# Designing a nanobody against an MbnP-like protein

The starting design is a nanobody that sits against several loops and adjoining strands of its target, a copper-binding protein MbnP-like domain-containing protein from Flavobacteriales.

Target sequence: MKIPFTPLKHLGICALVLLLATAGCTRQKDAEIRIAYDVVWNGSPYEVGESAPDVQGRPVQLERLECYVSDFAIHDVDEGWLPIDTVARIDFSKDDAHAVLTIPGEGDRTIDGLRMGLGVPEDRNVDVDPASYTDPDHPLGYTGSAGLHWGWAAGYIFSVYEGRLLTEPNTLFTYHAGDDLTFRTTELMWEEPWLLECGSKDHNITLVLDAYECLHGVNDTIDPEIDPETHTGNNLPLAIRWVDLYQNAWSIQP

Starting nanobody: QVQLQESGGGLVQAGGSLRLSCVASGRIDDSYSMVWFRQAPGKERKFVAAILYELIKYAESVKGRFTISRDNAKNTVHLQMNSLKPEDTAVYYCHSKLELSIDGYWGKGTQVTVSS

Structure prediction before any mutation:
Amino acid sequence: MKIPFTPLKHLGICALVLLLATAGCTRQKDAEIRIAYDVVWNGSPYEVGESAPDVQGRPVQLERLECYVSDFAIHDVDEGWLPIDTVARIDFSKDDAHAVLTIPGEGDRTIDGLRMGLGVPEDRNVDVDPASYTDPDHPLGYTGSAGLHWGWAAGYIFSVYEGRLLTEPNTLFTYHAGDDLTFRTTELMWEEPWLLECGSKDHNITLVLDAYECLHGVNDTIDPEIDPETHTGNNLPLAIRWVDLYQNAWSIQP
Amino acid sequence: QVQLQESGGGLVQAGGSLRLSCVASGRIDDSYSMVWFRQAPGKERKFVAAILYELIKYAESVKGRFTISRDNAKNTVHLQMNSLKPEDTAVYYCHSKLELSIDGYWGKGTQVTVSS
Repeated sequence: MKIPFTPLKHLGICALVLLLATAGCTRQKDAEIRIAYDVVWNGSPYEVGESAPDVQGRPVQLERLECYVSDFAIHDVDEGWLPIDTVARIDFSKDDAHAVLTIPGEGDRTIDGLRMGLGVPEDRNVDVDPASYTDPDHPLGYTGSAGLHWGWAAGYIFSVYEGRLLTEPNTLFTYHAGDDLTFRTTELMWEEPWLLECGSKDHNITLVLDAYECLHGVNDTIDPEIDPETHTGNNLPLAIRWVDLYQNAWSIQP
Repeated sequence: QVQLQESGGGLVQAGGSLRLSCVASGRIDDSYSMVWFRQAPGKERKFVAAILYELIKYAESVKGRFTISRDNAKNTVHLQMNSLKPEDTAVYYCHSKLELSIDGYWGKGTQVTVSS
């Protein structure tokens, strides 16, 4: 009996399983998952700038919807959560934003979940100058951050949700969340696990933000006529309410 | 455009105090991030203190010794520097940035020299 399958014959199943796992990635190439982003309003397709009704039927027009996502992890059904160190900035008014998750070529995986941080992790948020990035187009760099940095006082702006109710006169609202106190994590699981073959680069996942649910949750509703504004530091309670709704407004198309 | 002018620098003995001011030529309010940086000769510019709305942050090297404050009615930010050390010697710069803008504004700097 050959050693790879048993000790001689009795190393078999454990040694065979280990050998098959390594043989499944003969080139040991990393796999990639492309992450795309989409926005909806109460389950329907939406584009930033369109008018759509709130829970009272008032027309809401988002003018800016941007955020950071970070601290990705995939859920392997056998090995659990596998962290992937990626940060991305999303501008929902543009079609070209995506992230690429690189998964080490350590064998095929069966995955059924994605976890991400909503915001910039503390270790990259405090005492960071966007101009210190050698690639200015890095999501945390001078150009790539696109102004989503308050300066050193509060670091990066984790999310921008702003626009108007089309009332007479219009009611402006602004929900800017940042600071480590507004950082959240979301776990998005799916029922039908799929195979991520090592070296594969043809998998796509779409993360969907329901912008209606950022104002309308099970336990809370934010009414812009009552609570029009937070820049975090001037109204932390409202920023916390907003990110708690926002945390639950994500879904996944695996 | 906003122009920033620092003042209050000078020569002081270790253990002494100085109060820096940064006056803006245009209106600034709580939505402007106001930051003090410092740069010693031959070194990179370093963060000292910042204020945005009610958020205040300090570099570890100055916590408990320096205090940042703002007076929006006078378009001014202050840095009270107590218990000064020779390693606090630097040119101190004021920086202002409006929320969501890409670019900010820098002052010309004021020299602080702490003798041992």

Residues are numbered sequentially along each chain, without an antibody numbering scheme. The binder's CDR2 lies across the target's Trp150, Ala153 and the loop around His231, while two framework phenylalanines cover target Trp152. CDR3 reaches the target's Tyr142, Arg64 and His176.

Every structure and effect described here comes from computational prediction, not measurement. Each round mutates the incumbent, the best design so far, and is compared with it.

## Round 1: I51T, K57R and E99R

In the binder, Ile51 has no steady contact, Lys57 hydrogen-bonds to the backbone of target Ala153, and Glu99 hydrogen-bonds to the target's Trp150, His176 and His231. The mutant ranks far worse and cannot be placed confidently. Swapping a well-connected carboxylate for a long, positive side chain is the likeliest cause, though the mutations are not separated.

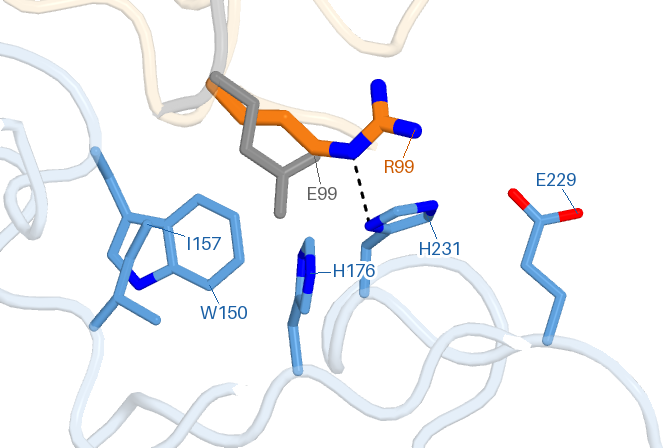
E99R, with the old side chain gray, the new one orange, and target residues including Trp150, His176 and His231 blue. Throughout, dashed lines are the polar contacts of just the one model drawn; the discussion ignores those that don't recur across predictions.

## Round 2: S33T and L55Y

The binder's Ser33, in CDR1, hydrogen-bonds to the backbone of target Trp150, and Leu55, in CDR2, rests on target Gly233. The pair is predicted to be advantageous and is carried forward.

Thr33 keeps the bond and adds packing against Trp150. Tyr55 touches target Ala154 and hydrogen-bonds to the Ala153 backbone. These gains plausibly outweigh the contacts lost elsewhere, with target Gly233 and Ile157.

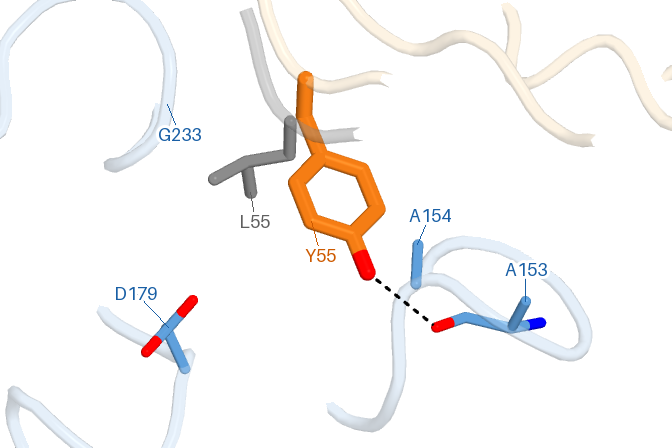
L55Y beside target Ala153, Ala154, Asp179 and Gly233.

## Round 3: L100Y and G104Q

In CDR3, Leu100 nestles against the target's Arg64, Val160 and His176, while Gly104 makes no lasting contact. The combination is predicted to be very damaging, with no reliable binding mode. Tyrosine may crowd the site, or losing glycine may restrict the loop.

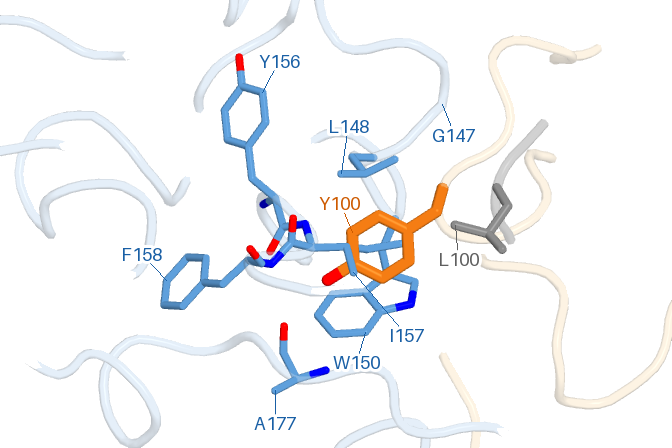
L100Y laid onto the earlier design's pose, near target Leu148, Trp150 and Ile157.

## Round 4: D103E

Asp103 of CDR3 hydrogen-bonds to target Tyr142. Lengthening it by one carbon is predicted to be harmless but no help, so aspartate stays. Glu103 only grazes Tyr142, suggesting that this bond contributes little.

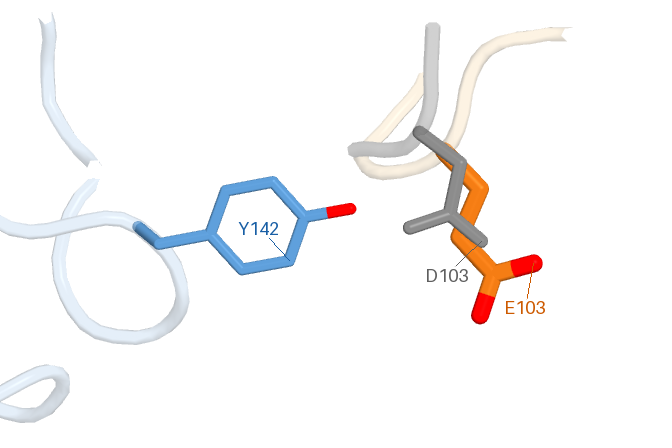
D103E next to target Tyr142.

## Round 5: T33A, Y53F and L100M

The binder's Thr33 bonds to target Trp150, Tyr53 hydrogen-bonds to target His231 and touches Asn234, and Leu100 occupies the site by target Val160. This variant ranks far below the incumbent, and its placement is uncertain. Two hydroxyls disappear and a branched side chain becomes linear; any of these could be responsible.

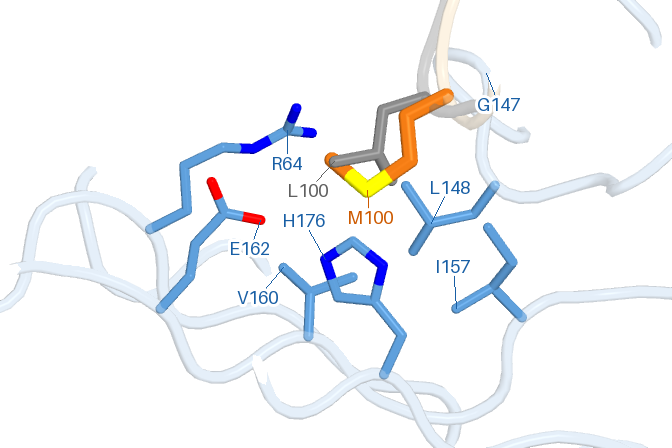
L100M among target Arg64, Val160 and His176.

## Round 6: L52F

Leu52 of CDR2 leans on target Trp150. Phenylalanine is predicted to strengthen binding and joins the incumbent. Its ring touches both Trp150 and target His231, so the gain probably comes from bridging two aromatic side chains where leucine reaches one.

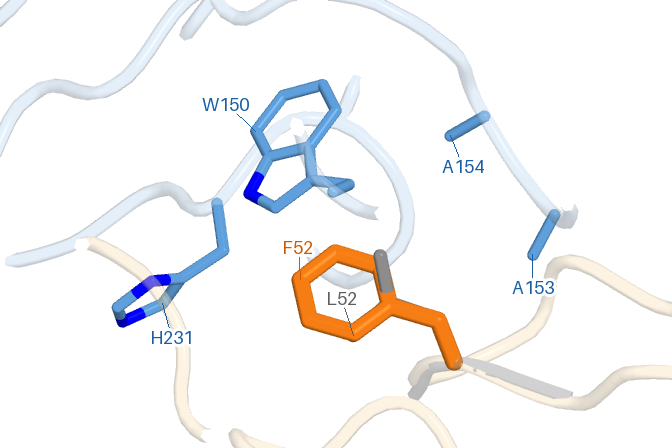
L52F with target Trp150, Ala153, Ala154 and His231.

## Round 7: I102E

Ile102 of CDR3 lies against the target's Tyr142 and Ala146. The mutation is predicted to be harmful and is dropped. Glu102 still touches Ala146 and hydrogen-bonds to Tyr142 through its backbone, but no longer packs against that tyrosine. Nonpolar contact seems to suit this patch better than a charge.

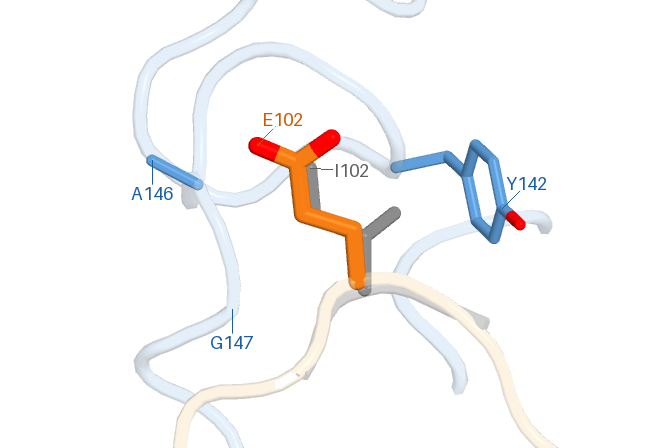
I102E near target Tyr142, Ala146 and Gly147.

## Round 8: L100Y

The binder's Leu100, now touching target Leu148 as well as Arg64, Val160 and His176, is mutated alone. Tyrosine ranks far worse, again without a trustworthy pose. L100Y is therefore enough to do the damage without G104Q, perhaps because its ring does not fit a site that suits leucine.

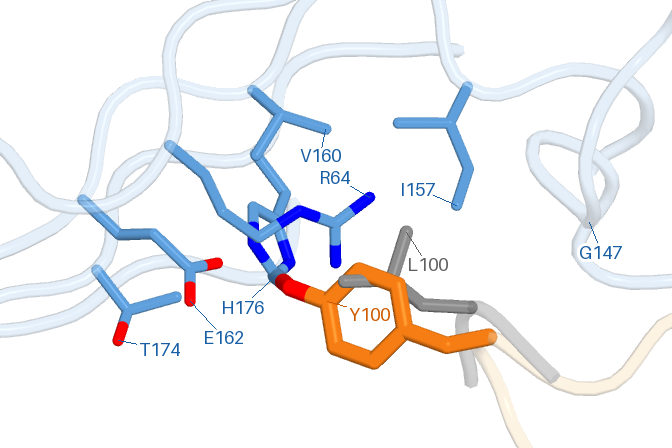
L100Y surrounded by target Arg64, Ile157, Val160 and His176.

## Round 9: Y53W, E54S and S101D

In CDR2, Tyr53 hydrogen-bonds to target His231, and both it and Glu54 touch target Asn234. CDR3's Ser101 only brushes target Gly147. Together the mutations are predicted to be highly advantageous, and all three are kept.

Trp53 gives up the hydrogen bond but spreads over the target's His231, Gly233 and Asn234, while Ser54 bonds to the Gly233 backbone. Asp101 stays peripheral. The binder's Ala50 also gains contact with target Trp152, and Tyr55 with target Thr232. A closer CDR2 fit is a reasonable explanation, though no single mutation can be credited.

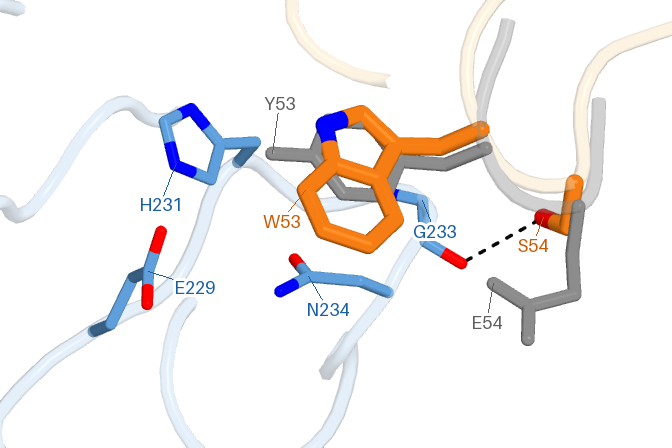
Y53W and E54S against target His231, Gly233 and Asn234.

## Round 10: F52M, S54V and D101L

The binder's Phe52 bridges target Trp150 and His231, Ser54 bonds to target Gly233, and Asp101 skims target Gly147. The set is predicted to weaken binding greatly.

Met52 keeps both neighbours but has no ring, Val54 cannot make serine's bond, and Leu101 remains marginal. Binder Tyr55 also loses target Thr232. A looser CDR2 probably costs more than a new backbone bond between binder Leu100 and Gly147 returns.

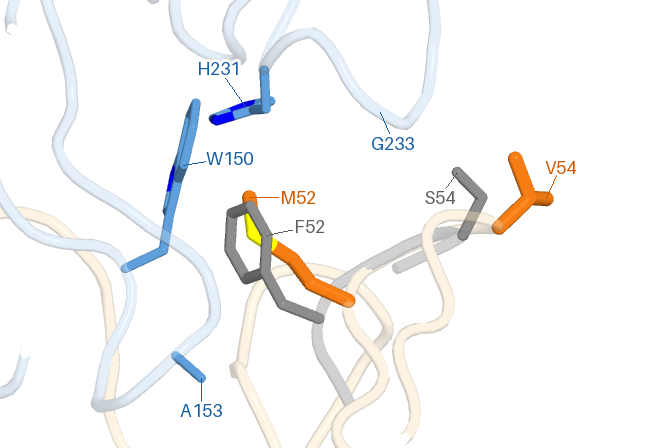
F52M and S54V near target Trp150, His231 and Gly233.

## Round 11: S54D, Y55Q and E99W

The binder's Ser54 holds its bond to target Gly233, and Glu99 its three hydrogen bonds. Tyr55 now bonds to target Asp179 while touching Ala153, Ala154, Thr232 and Gly233. Replacing all three is predicted to be severely damaging, and no dependable pose emerges. Tryptophan cannot reproduce glutamate's bonding, but the CDR2 mutations could matter too.

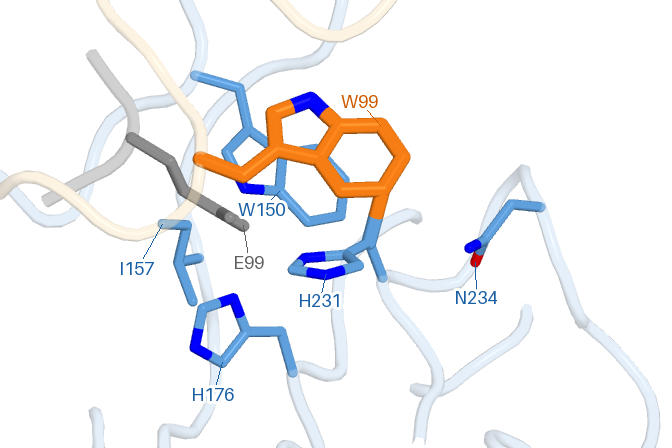
E99W among target Trp150, His176 and His231.

## Round 12: F52V, E99R and L100N

The binder's Phe52 and Glu99 both engage target Trp150 and His231, and Leu100 sits by target Val160. The variant ranks far worse, with no convincing placement. It removes a ring, reverses a charge and makes a nonpolar residue polar, so blame cannot be assigned.

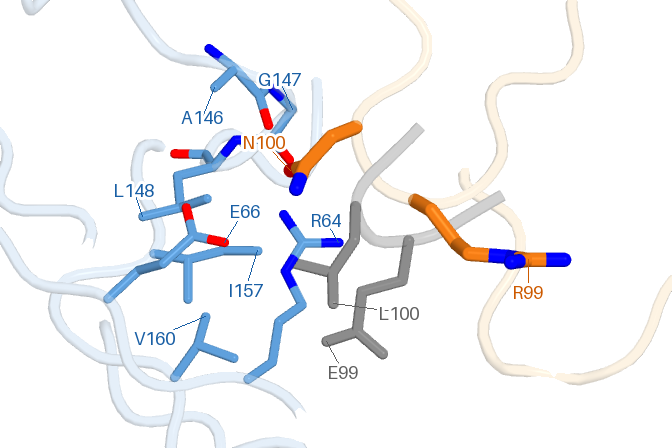
E99R and L100N laid onto the earlier design's pose, near target Arg64, Ile157 and Val160.

## Round 13: L100I

The binder's Leu100, against target Arg64, Val160 and His176, becomes its isomer. Even this is predicted to be very harmful. Ile100 touches the same three residues, so the contacts do not explain the loss. Branching closer to the backbone may spoil the fit or the loop's shape.

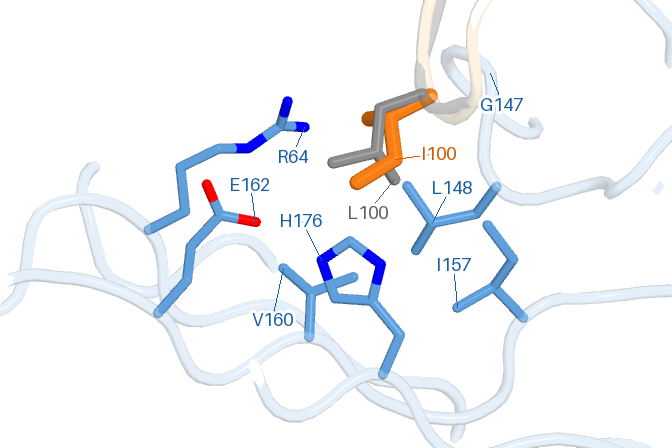
L100I beside target Arg64, Val160 and His176.

## Round 14: T33G, S54G and Y55F

The binder's Thr33, Ser54 and Tyr55 hydrogen-bond to the target's Trp150, Gly233 and Asp179, respectively. Removing all three hydroxyls ranks worse.

The glycines make only faint contact, and Phe55 touches Asp179 without bonding. The binder shifts: its Phe47 and Ala50 leave target Trp152, and its His95 meets that residue instead. The lost bonds may have helped fix the orientation.

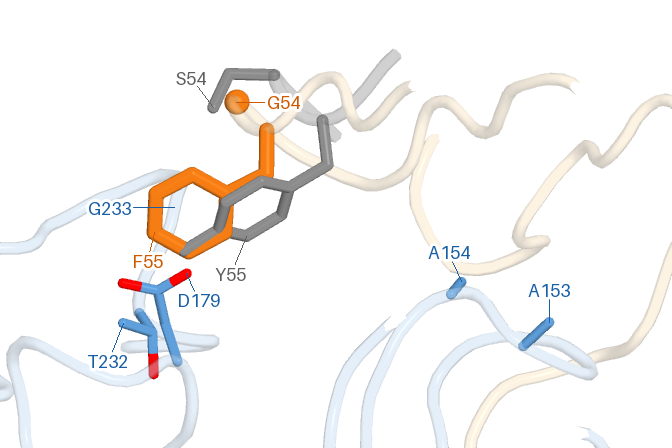
Y55F and S54G near target Asp179, Thr232 and Gly233.

## Round 15: Y55W, D101N and I102R

The binder's Tyr55 bonds to target Asp179, Asp101 lightly touches target Gly147, and Ile102 covers target Tyr142 and Ala146. These mutations are predicted to weaken binding sharply.

Trp55 reaches target Trp150 but loses the Asp179 bond and the Ala153 contact. Asn101 stays peripheral, and Arg102 keeps only Tyr142. The losses at 55 and 102 are both plausible causes.

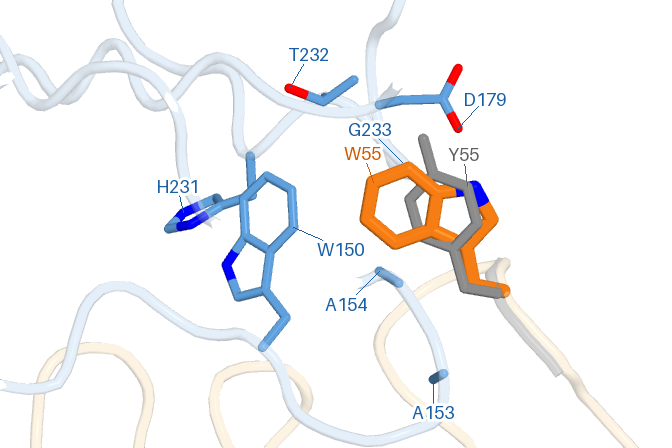
Y55W with target Trp150, Ala154, Asp179 and Thr232.

## What this target wants from a binder

The best design overall comes from round 9 and carries S33T, L52F, Y53W, E54S, L55Y and S101D. It ranks far better than the start, with a confidently predicted interface.

Final nanobody: QVQLQESGGGLVQAGGSLRLSCVASGRIDDSYTMVWFRQAPGKERKFVAAIFWSYIKYAESVKGRFTISRDNAKNTVHLQMNSLKPEDTAVYYCHSKLELDIDGYWGKGTQVTVSS

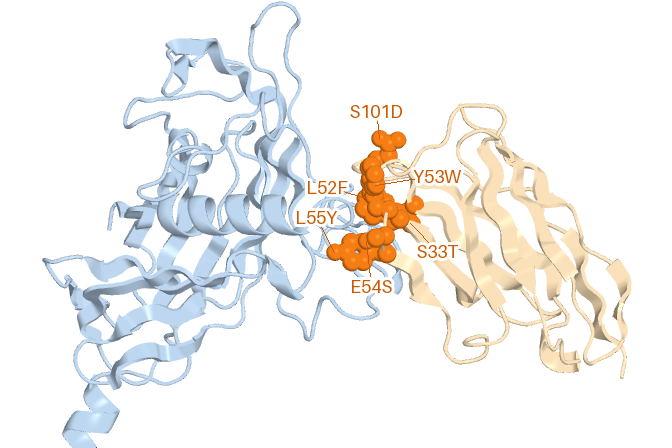
The final complex, with the target pale blue, the binder pale orange, and side chains that differ from the start as orange spheres.

In CDR2, the predictions favor aromatic surface: Phe52 across target Trp150 and His231, Trp53 along the His231 loop, and Tyr55 bonding to target Asp179. They also favor small hydroxyl residues, Thr33 in CDR1 and Ser54, that bond to the target's backbone. Of these, only Phe52 is tested alone.

In CDR3, they favor Glu99 among the target's Trp150, His176 and His231, leucine specifically at 100, and nonpolar Ile102 against target Tyr142 and Ala146. Position 103 tolerates either acid, while Asp101 makes little contact. The binder's Phe37, Phe47 and Ala50 cover target Trp152, Lys57 forms a salt bridge with target Asp127, and Lys97 bonds to the backbone of target His149, though none of these is tested alone.

The predictions argue against replacing Leu100, even conservatively, and against a charge at 102. Combinations that replace Glu99 or strip the hydroxyls from 33, 54 and 55 also rank poorly.